# A minibinder against a bacterial Sel1 repeat protein, change by change

We began with a 67-residue minibinder that laid two helices against its target, a bacterial Sel1 repeat family protein.

The starting binder: SSSGGGDPAEDARILRKYLRTIKRPGDNFVKYLHDNSHASEEKTKKALEEHVEKLVAAAEARRAALQ

The target: MMYEQGLGFDKNAEQGNSAAQFNLGVCYENGIGTAKDFSKANKWYRKASEQGDGLAIGNLDMLYIRGQGVKVNKVAGIALLLMSSMMDTSPQNQARKNISSTQGLTPEMVSEAQALSAEMNETNNILEPLDNYLNI

In silico complex, binder last:
């Protein structure tokens, strides 16, 4: 159960507030006021990402790179990293620093990730190309 | 625009539209990756980091020009 501030996040997040959706994702990812739940973190980060929240997109990339609550997919993770870096250039966005910690990257994988990010950039909902790539 | 950009949602929409039109850095990067298809992981990561830095700089420059 979320602590009292988490209740405010729950209602605002369900009503479509992207900052609340991002914050709720952070709570589930880190076990703040609840047990850690990467699947729920993924759900809320995705909803914020649909609204263009670059920090949420950046946190979503790490879930795919690490396989937390989702099957590992480094191409998807790097594509999200590219999108996040372009959409939120603030110092708060740590996504671009995750390249060094990602193992097993090849030129082919990075080229595929660049192509996927370009497809995301052509759509209003970046999750549509992502989900097509993931076959879900 | 000479008027202030105080609407974050509109700023995000404008930036995303701009990013859709600047495809050249991506095309150049894809060509680099094809030309270096056997590069080590270390070289590949460095190239990706440099590419991201260019994208961030371009996005920041565009955002500043719109304000």
């Amino acid at each position: 159960m979320m602590y009292e501030q988490g209740l405010g996040f729950d209602k605002n997040a369900e009503q479509g507030n992207s900052a609340a959706q991002f914050n709720l994702g952070v709570c589930y990812e880190n076990g703040i006021g609840t047990a850690k739940d990467f699947s729920k973190a993924n759900k809320w980060y995705r909803k914020a990402s649909e609204q263009g929240d670059g920090l949420a997109i950046g946190n979503l990339d790490m879930l795919y790179i690490r396989g937390q609550g989702v099957k590992v997919n480094k191409v998807a993770g790097i594509a999200l990293l590219l999108m996040s870096s372009m959409m939120d250039t603030s110092p708060q966005n740590q996504a671009r620093k995750n390249i060094s910690s990602t193992q097993g990257l090849t030129p082919e994988m990075v080229s595929e990730a660049q192509a996927l990010s370009a497809e995301m950039n052509e759509t209003n909902n970046i999750l549509e190309p992502l989900d097509n790539y993931l076959n879900i | 625009s000479s008027s202030g950009g105080g609407d974050p949602a509109e700023d995000a929409r404008i930036l995303r539209k701009y990013l859709r039109t600047i495809k050249r850095p991506g095309d150049n990067f894809v060509k680099y990756l094809h030309d270096n298809s056997h590069a080590s992981e270390e070289k590949t990561k460095k190239a990706l980091e440099e590419h991201v830095e260019k994208l961030v700089a371009a996005a920041e420059a565009r955002r500043a020009a719109l304000q």

The binder's second helix supplied much of the interface. Its Glu41 and Lys45 hydrogen-bonded to the target's backbone between Ser100 and Leu105, its Leu48 sat against the target's Ile78, Ile99 and Val110, and its far end reached the target's Met86 and Thr89. From the first helix, Phe29, Val30 and Leu33 covered the target's surface from Pro107 to Gln114.

Every structure here, and every gain, loss or tie, was computed rather than measured. Each candidate was made from the running best binder and compared with it.

## Serine in place of Ala39, threonine in place of Lys45

In this variant, predicted recognition of the target was far poorer. Ala39 had only grazed the target's Pro107, whereas Lys45 had lain on the target's Ile99 and bonded to the backbone of Ser100 and Thr102. Threonine may have lacked the reach, but no reliable pose emerged, and either change could have contributed.

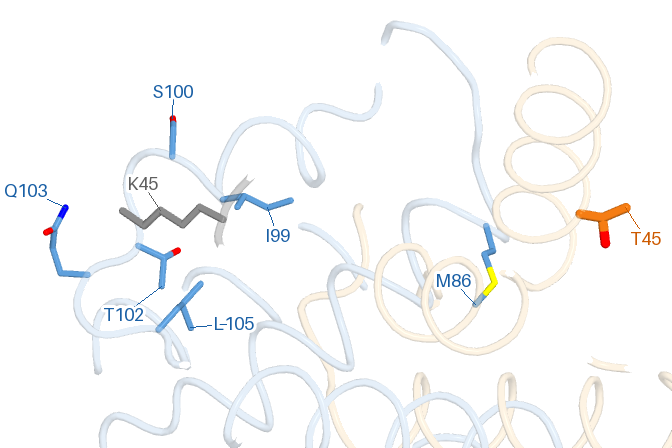
Threonine (orange) in place of Lys45 (gray), laid onto the earlier pose, with target residues including Ile99, Ser100 and Thr102 in blue. The close-ups each come from a single predicted structure, whose polar contacts are dashed; only those that persist from model to model count as bonds in the text.

## Valine in place of Lys23, threonine in place of Val56

In silico, this variant's affinity declined sharply relative to the running best, and it could not be placed with confidence. Lys23 had hardly met the target's Glu122, while Val56 had rested on the target's Ser85 and Thr89. Threonine swaps one of valine's methyl groups for a hydroxyl, which perhaps suited that packed spot poorly.

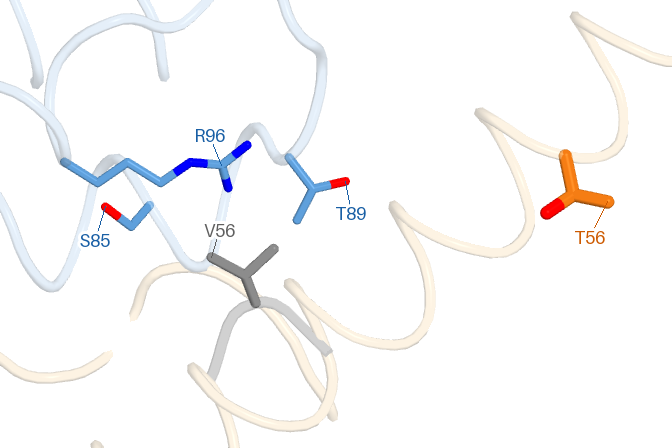
Threonine in place of Val56, laid onto the earlier pose beside the target's Ser85, Thr89 and Arg96.

## Arginine in place of Lys23, serine in place of His51

These changes were predicted to hurt binding badly, leaving no trustworthy pose. Arginine kept the charge at a marginal position. His51 had hydrogen-bonded to the target's Gln114, and serine may have been too short to do so, though it was never tried alone.

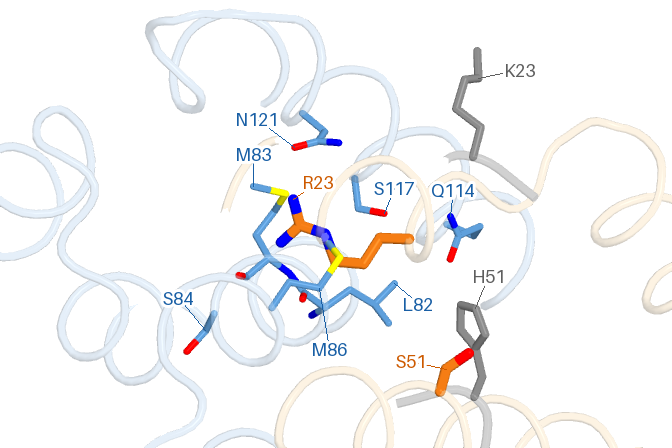
Arginine in place of Lys23 and serine in place of His51, laid onto the earlier pose near the target's Met86, Gln114 and Asn121.

## Serine in place of Thr44, proline in place of Glu60

Given Ser44 and Pro60, the binder was expected to bind far worse. Thr44 had nestled against the target's Thr106, Pro107 and Val110, and Glu60 against its Thr89. With no dependable pose, we could only suspect the lost methyl group, a helix strained by proline, or both.

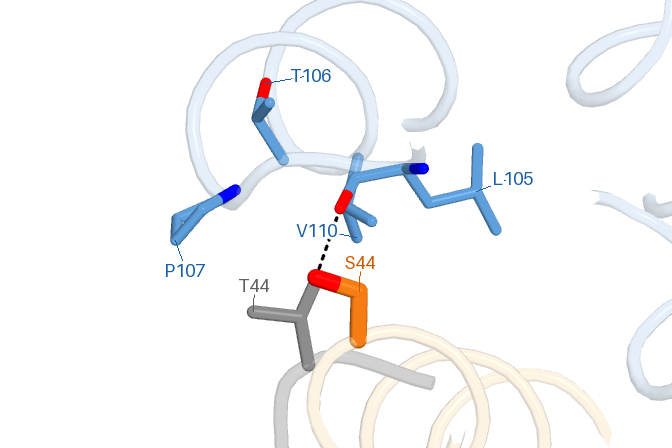
Serine in place of Thr44, with the target's Leu105, Thr106, Pro107 and Val110.

## Methionine in place of Lys45

Met45 severely impaired predicted binding, and the binder's placement became uncertain. Here we had a change in isolation. Methionine is long and could plausibly cover the target's Ile99, but its side chain cannot donate hydrogen bonds. That suggested lysine's charged tip, bonded to the target's backbone at Ser100 and Thr102, was an anchor.

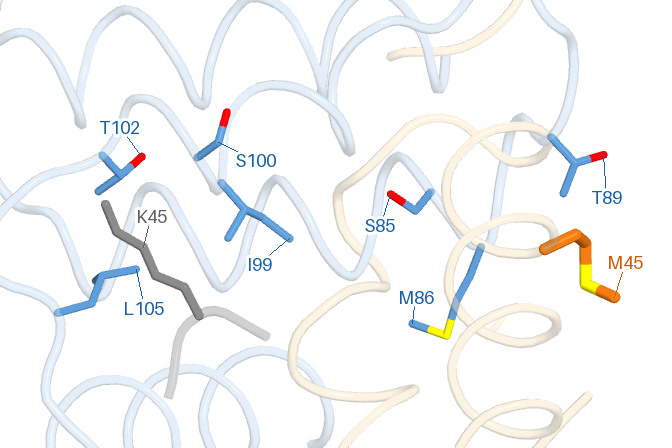
Methionine in place of Lys45, laid onto the earlier pose by the target's Ile99, Ser100 and Thr102.

## Tyrosine in place of Arg62

In the Tyr62 variant, modelled recognition of the target was better, and it became the running best. Neither side chain touched the target steadily. Elsewhere, the binder's Arg63 gained a hydrogen bond to the target's Met86 backbone, while the binder's Leu19 left that methionine and its Arg20 left the target's Asn121. The benefit was presumably indirect, perhaps a shift in how the helices sat.

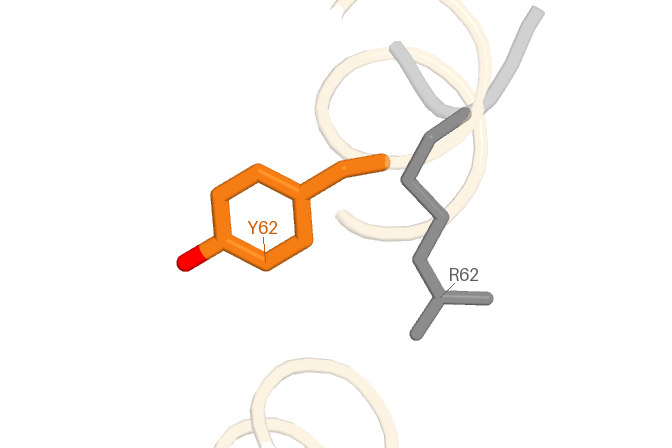
Tyrosine in place of Arg62, with no target residue near enough to draw.

## Leucine in place of Ile22, proline in place of Ala59

This candidate's computed affinity declined relative to the running best. Leu22 settled on the target's Met86, which isoleucine had only brushed, while position 59 moved from that methionine to the target's Thr89. The binder's Glu60 lost its packing and Arg63 its hydrogen bond, consistent with proline disturbing that end of the helix.

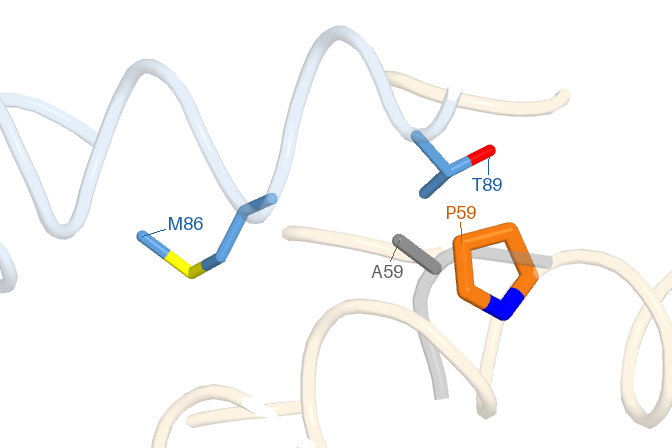
Proline in place of Ala59, with the target's Met86 and Thr89.

## Aspartate in place of Leu55, tyrosine in place of Arg63

Together, these changes hurt predicted binding. Asp55 still met the target's Met86, but brought a charge to a greasy contact, plausibly at a cost. Tyr63 gave up arginine's backbone bond and found no steady partner. New contacts from the binder's Arg16 to the target's Asn121, Thr123 and Ile126 did not compensate.

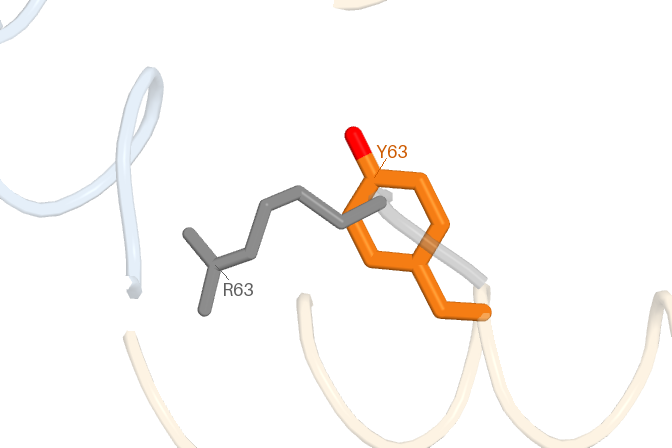
Tyrosine in place of Arg63, with the old binder laid onto the new pose and no target residue within drawing range.

## Valine in place of both Leu33 and Leu48

With both valines, the binder was expected to bind far worse. Position 33 kept the target's Pro107 but lost Val110 and Ser111. Position 48 left the target's Ile78, Ile99 and Val110 for Leu105 and Pro107. Valine is hydrophobic too, so the likely trouble was its shorter reach or its poorer fit in a helix.

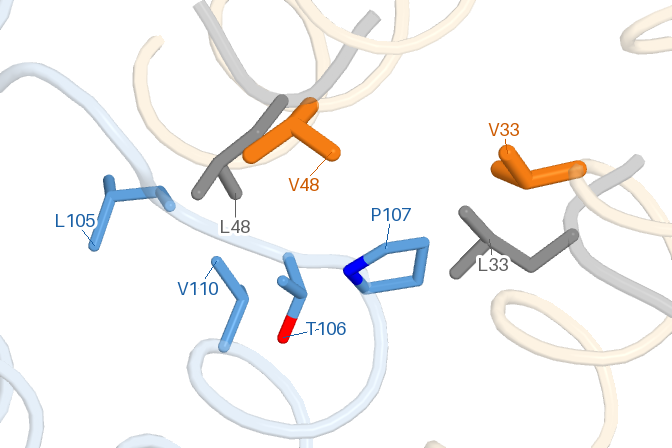
Valine in place of Leu33 and Leu48, with the old binder laid onto the new pose near the target's Leu105, Pro107 and Val110.

## Leucine in place of Asn36

Leu36 greatly impaired modelled binding. Both old and new side chains merely skimmed the target's Pro107, so the contacts did not explain it. Asparagine often supports turns, and this binder loop may have depended on it.

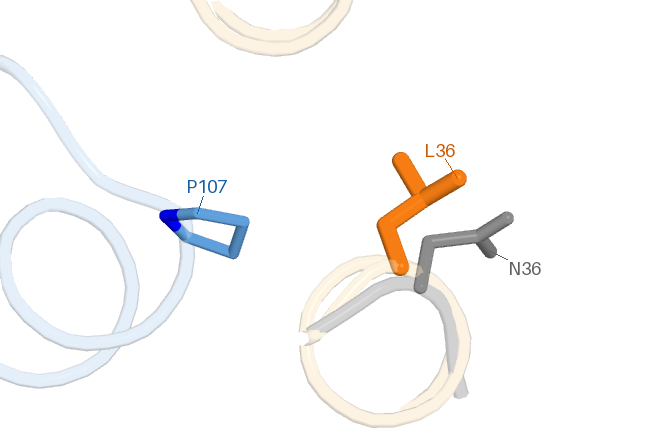
Leucine in place of Asn36, with the target's Pro107.

## Histidine in place of Gly26, tryptophan in place of Leu55

In this variant, predicted recognition was far poorer. His26 packed against and hydrogen-bonded to the target's Gln114, which glycine had scarcely reached, and Trp55 stayed on the target's Met86. The binder's Glu60 also gained a bond to the target's Thr89. But the binder's Leu48 lost the target's Ile78, and its Ala59 and Arg63 lost the target's Met86, as though added bulk had unseated the helix.

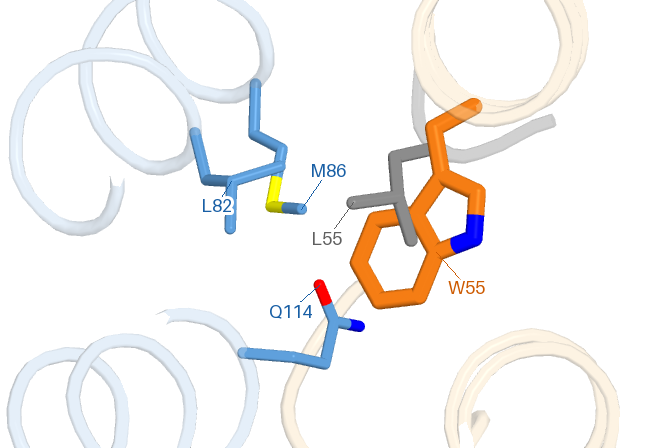
Tryptophan in place of Leu55, with the target's Leu82, Met86 and Gln114.

## Tyrosine in place of Gly26, leucine in place of Glu41

In silico, this candidate's affinity fell far below the running best. Tyr26 leaned on the target's Gln114, and the binder's Val30 lost its contact there. Leu41 barely reached the target's Gly104 and Leu105, whose backbone glutamate had bonded to. This candidate alone could not separate the two effects.

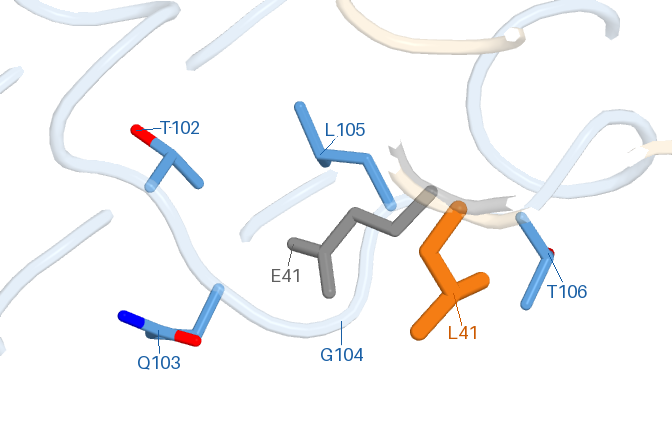
Leucine in place of Glu41, with the target's loop from Thr102 to Thr106.

## Phenylalanine in place of Arg63

The Phe63 change was about neutral for predicted binding and was not kept. It traded a hydrogen bond to the target's Met86 backbone for packing against the target's Met87 and Thr89. That bond, which had arrived with the binder's Tyr62, was apparently dispensable.

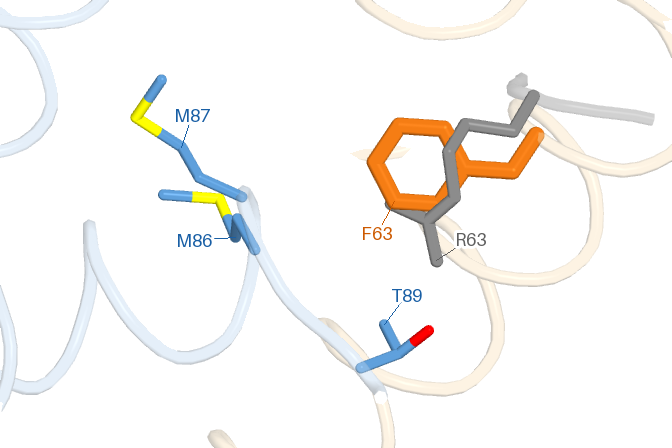
Phenylalanine in place of Arg63, with the target's Met86, Met87 and Thr89.

## Arginine in place of Glu41, isoleucine in place of Val56

Given Arg41 and Ile56, the binder was expected to bind far worse, and no convincing pose was found. Arginine reversed the charge facing the target's Gly104 and Leu105. Isoleucine added bulk where valine had fitted against the target's Ser85, Thr89 and Arg96. Either could have been responsible.

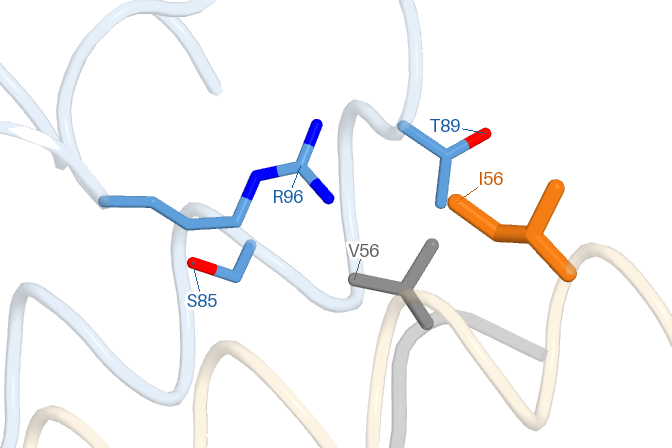
Isoleucine in place of Val56, laid onto the earlier pose by the target's Ser85, Thr89 and Arg96.

## Leucine in place of Glu41

Leu41 alone made little difference to predicted binding, and the running best stood. Glutamate's backbone bonds disappeared, but leucine lay against the target's Gln103 and Leu105, and the binder's Lys45 gained packing on the target's Ser100. Packing could apparently replace those bonds. This also implicated Tyr26, alone or in combination, in the earlier loss with Leu41.

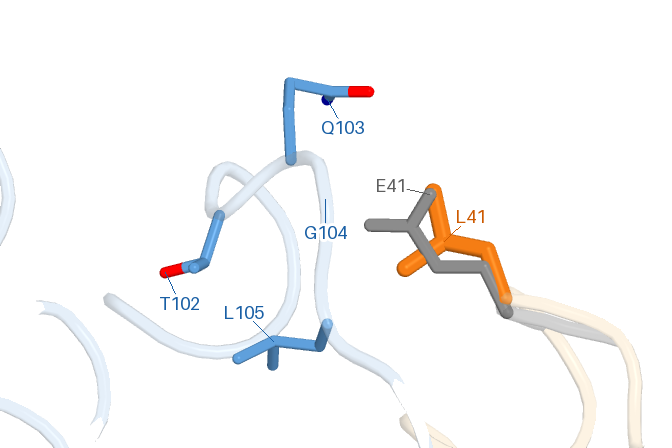
Leucine in place of Glu41, with the target's Thr102, Gln103, Gly104 and Leu105.

## Leucine in place of Arg63

In the Leu63 variant, modelled recognition was intact but no better, so arginine stayed. Leucine lost the backbone bond and only grazed the target's Thr89, and the binder's Ala59 left the target's Met86. The binder's Ala12 and Leu15 picked up the target's Met87, and its Arg16 bonded to the target's Met120 backbone, perhaps balancing the losses.

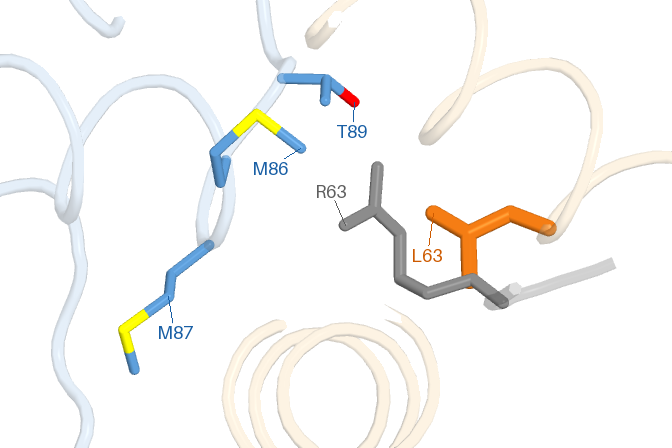
Leucine in place of Arg63, with the target's Met86, Met87 and Thr89.

## Arginine in place of Lys45, isoleucine in place of Leu48

This variant's computed affinity declined relative to the running best. Arg45 still bonded to the target's backbone at Thr102, but switched from Ser100 to Ile99. Ile48 kept the target's Ile99 and Val110 while exchanging Ile78 for Leu82. Both changes preserved the chemistry, so exact shape seemed to matter at one or both sites.

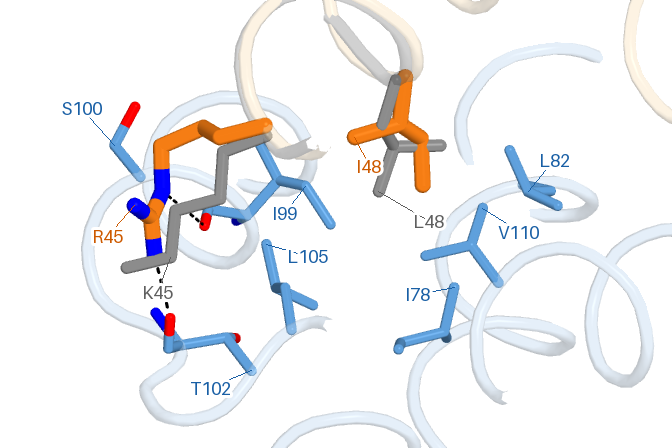
Arginine in place of Lys45 and isoleucine in place of Leu48, with target residues including Ile78, Leu82, Ile99 and Thr102.

## Alanine in place of Ser37, leucine in place of Lys45

These changes were predicted to hurt binding. Position 37 remained at the fringe of the target's Pro107. Leu45 kept the target's Leu105 but lost Ile99 and the backbone bonds, and the binder's Glu41 and Leu48 shed contacts too. This fitted the idea of lysine as an anchor, although Ala37 may have contributed.

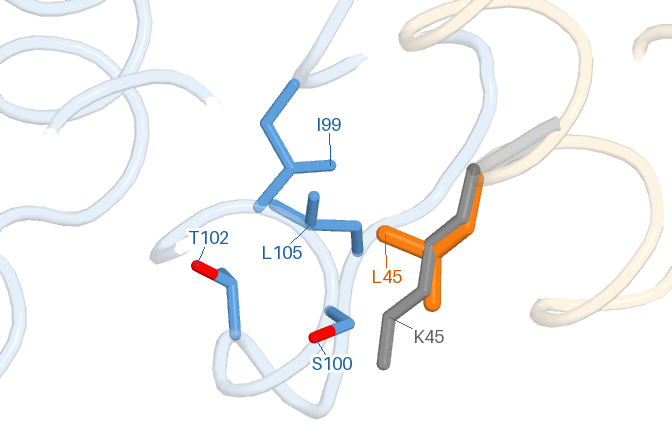
Leucine in place of Lys45, with the target's Ile99, Ser100, Thr102 and Leu105.

## Alanine in place of Lys17, leucine in place of Pro25

Ala17 and Leu25 together improved predicted binding, and both were kept. Neither position held a steady target contact before or after, but the binder's Ile22 now rested on the target's Met86. Alanine and leucine both favor helices, so a steadier first helix was one possible explanation. Neither change was tested alone.

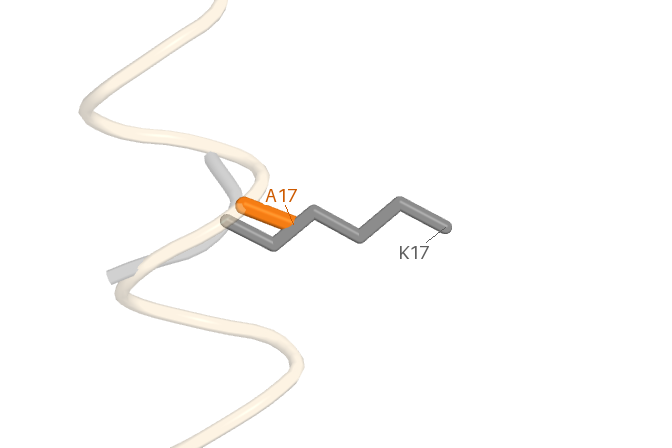
Alanine in place of Lys17, with no target residue close enough to show.

## The design we ended with

That last candidate was the overall best, with predicted binding far better than the start. It carried alanine in place of Lys17, leucine in place of Pro25 and tyrosine in place of Arg62, and its interface was modelled with confidence.

Its sequence: SSSGGGDPAEDARILRAYLRTIKRLGDNFVKYLHDNSHASEEKTKKALEEHVEKLVAAAEAYRAALQ

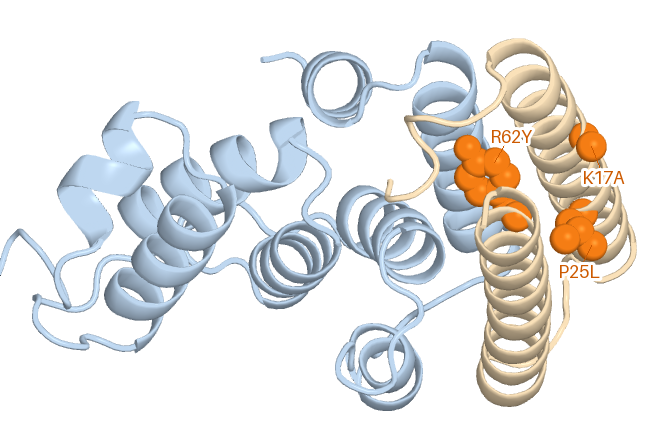
The whole final complex, with the target pale blue, the binder pale orange and the side chains that differ from the start as orange spheres.

## What this target wanted from a binder

The predictions favored keeping the contact face and refining positions away from it, since none of the retained changes touched the target steadily. The clearest preference was lysine at binder position 45, reaching the target's backbone at Ser100 and Thr102. The binder's loop also did much better with Asn36 than with leucine.

On the less direct evidence of paired changes, they favored leucines at binder positions 33 and 48 over the target's hydrophobic surface around Val110, and a small threonine at 44 beside the target's Pro107. They also favored the binder's His51 bonding to the target's Gln114, its Leu55 on the target's Met86, and its compact Val56 by the target's Ser85, Thr89 and Arg96. The binder's Ile22, Phe29, Val30 and Ala59 added nonpolar packing.

Binder position 41 tolerated leucine, and position 63 leucine or phenylalanine, without gain. Otherwise, the predictions favored avoiding replacements for Lys45, shorter side chains at 33 and 48, large rings at 26, charge or extra bulk at 55, and proline in the second helix.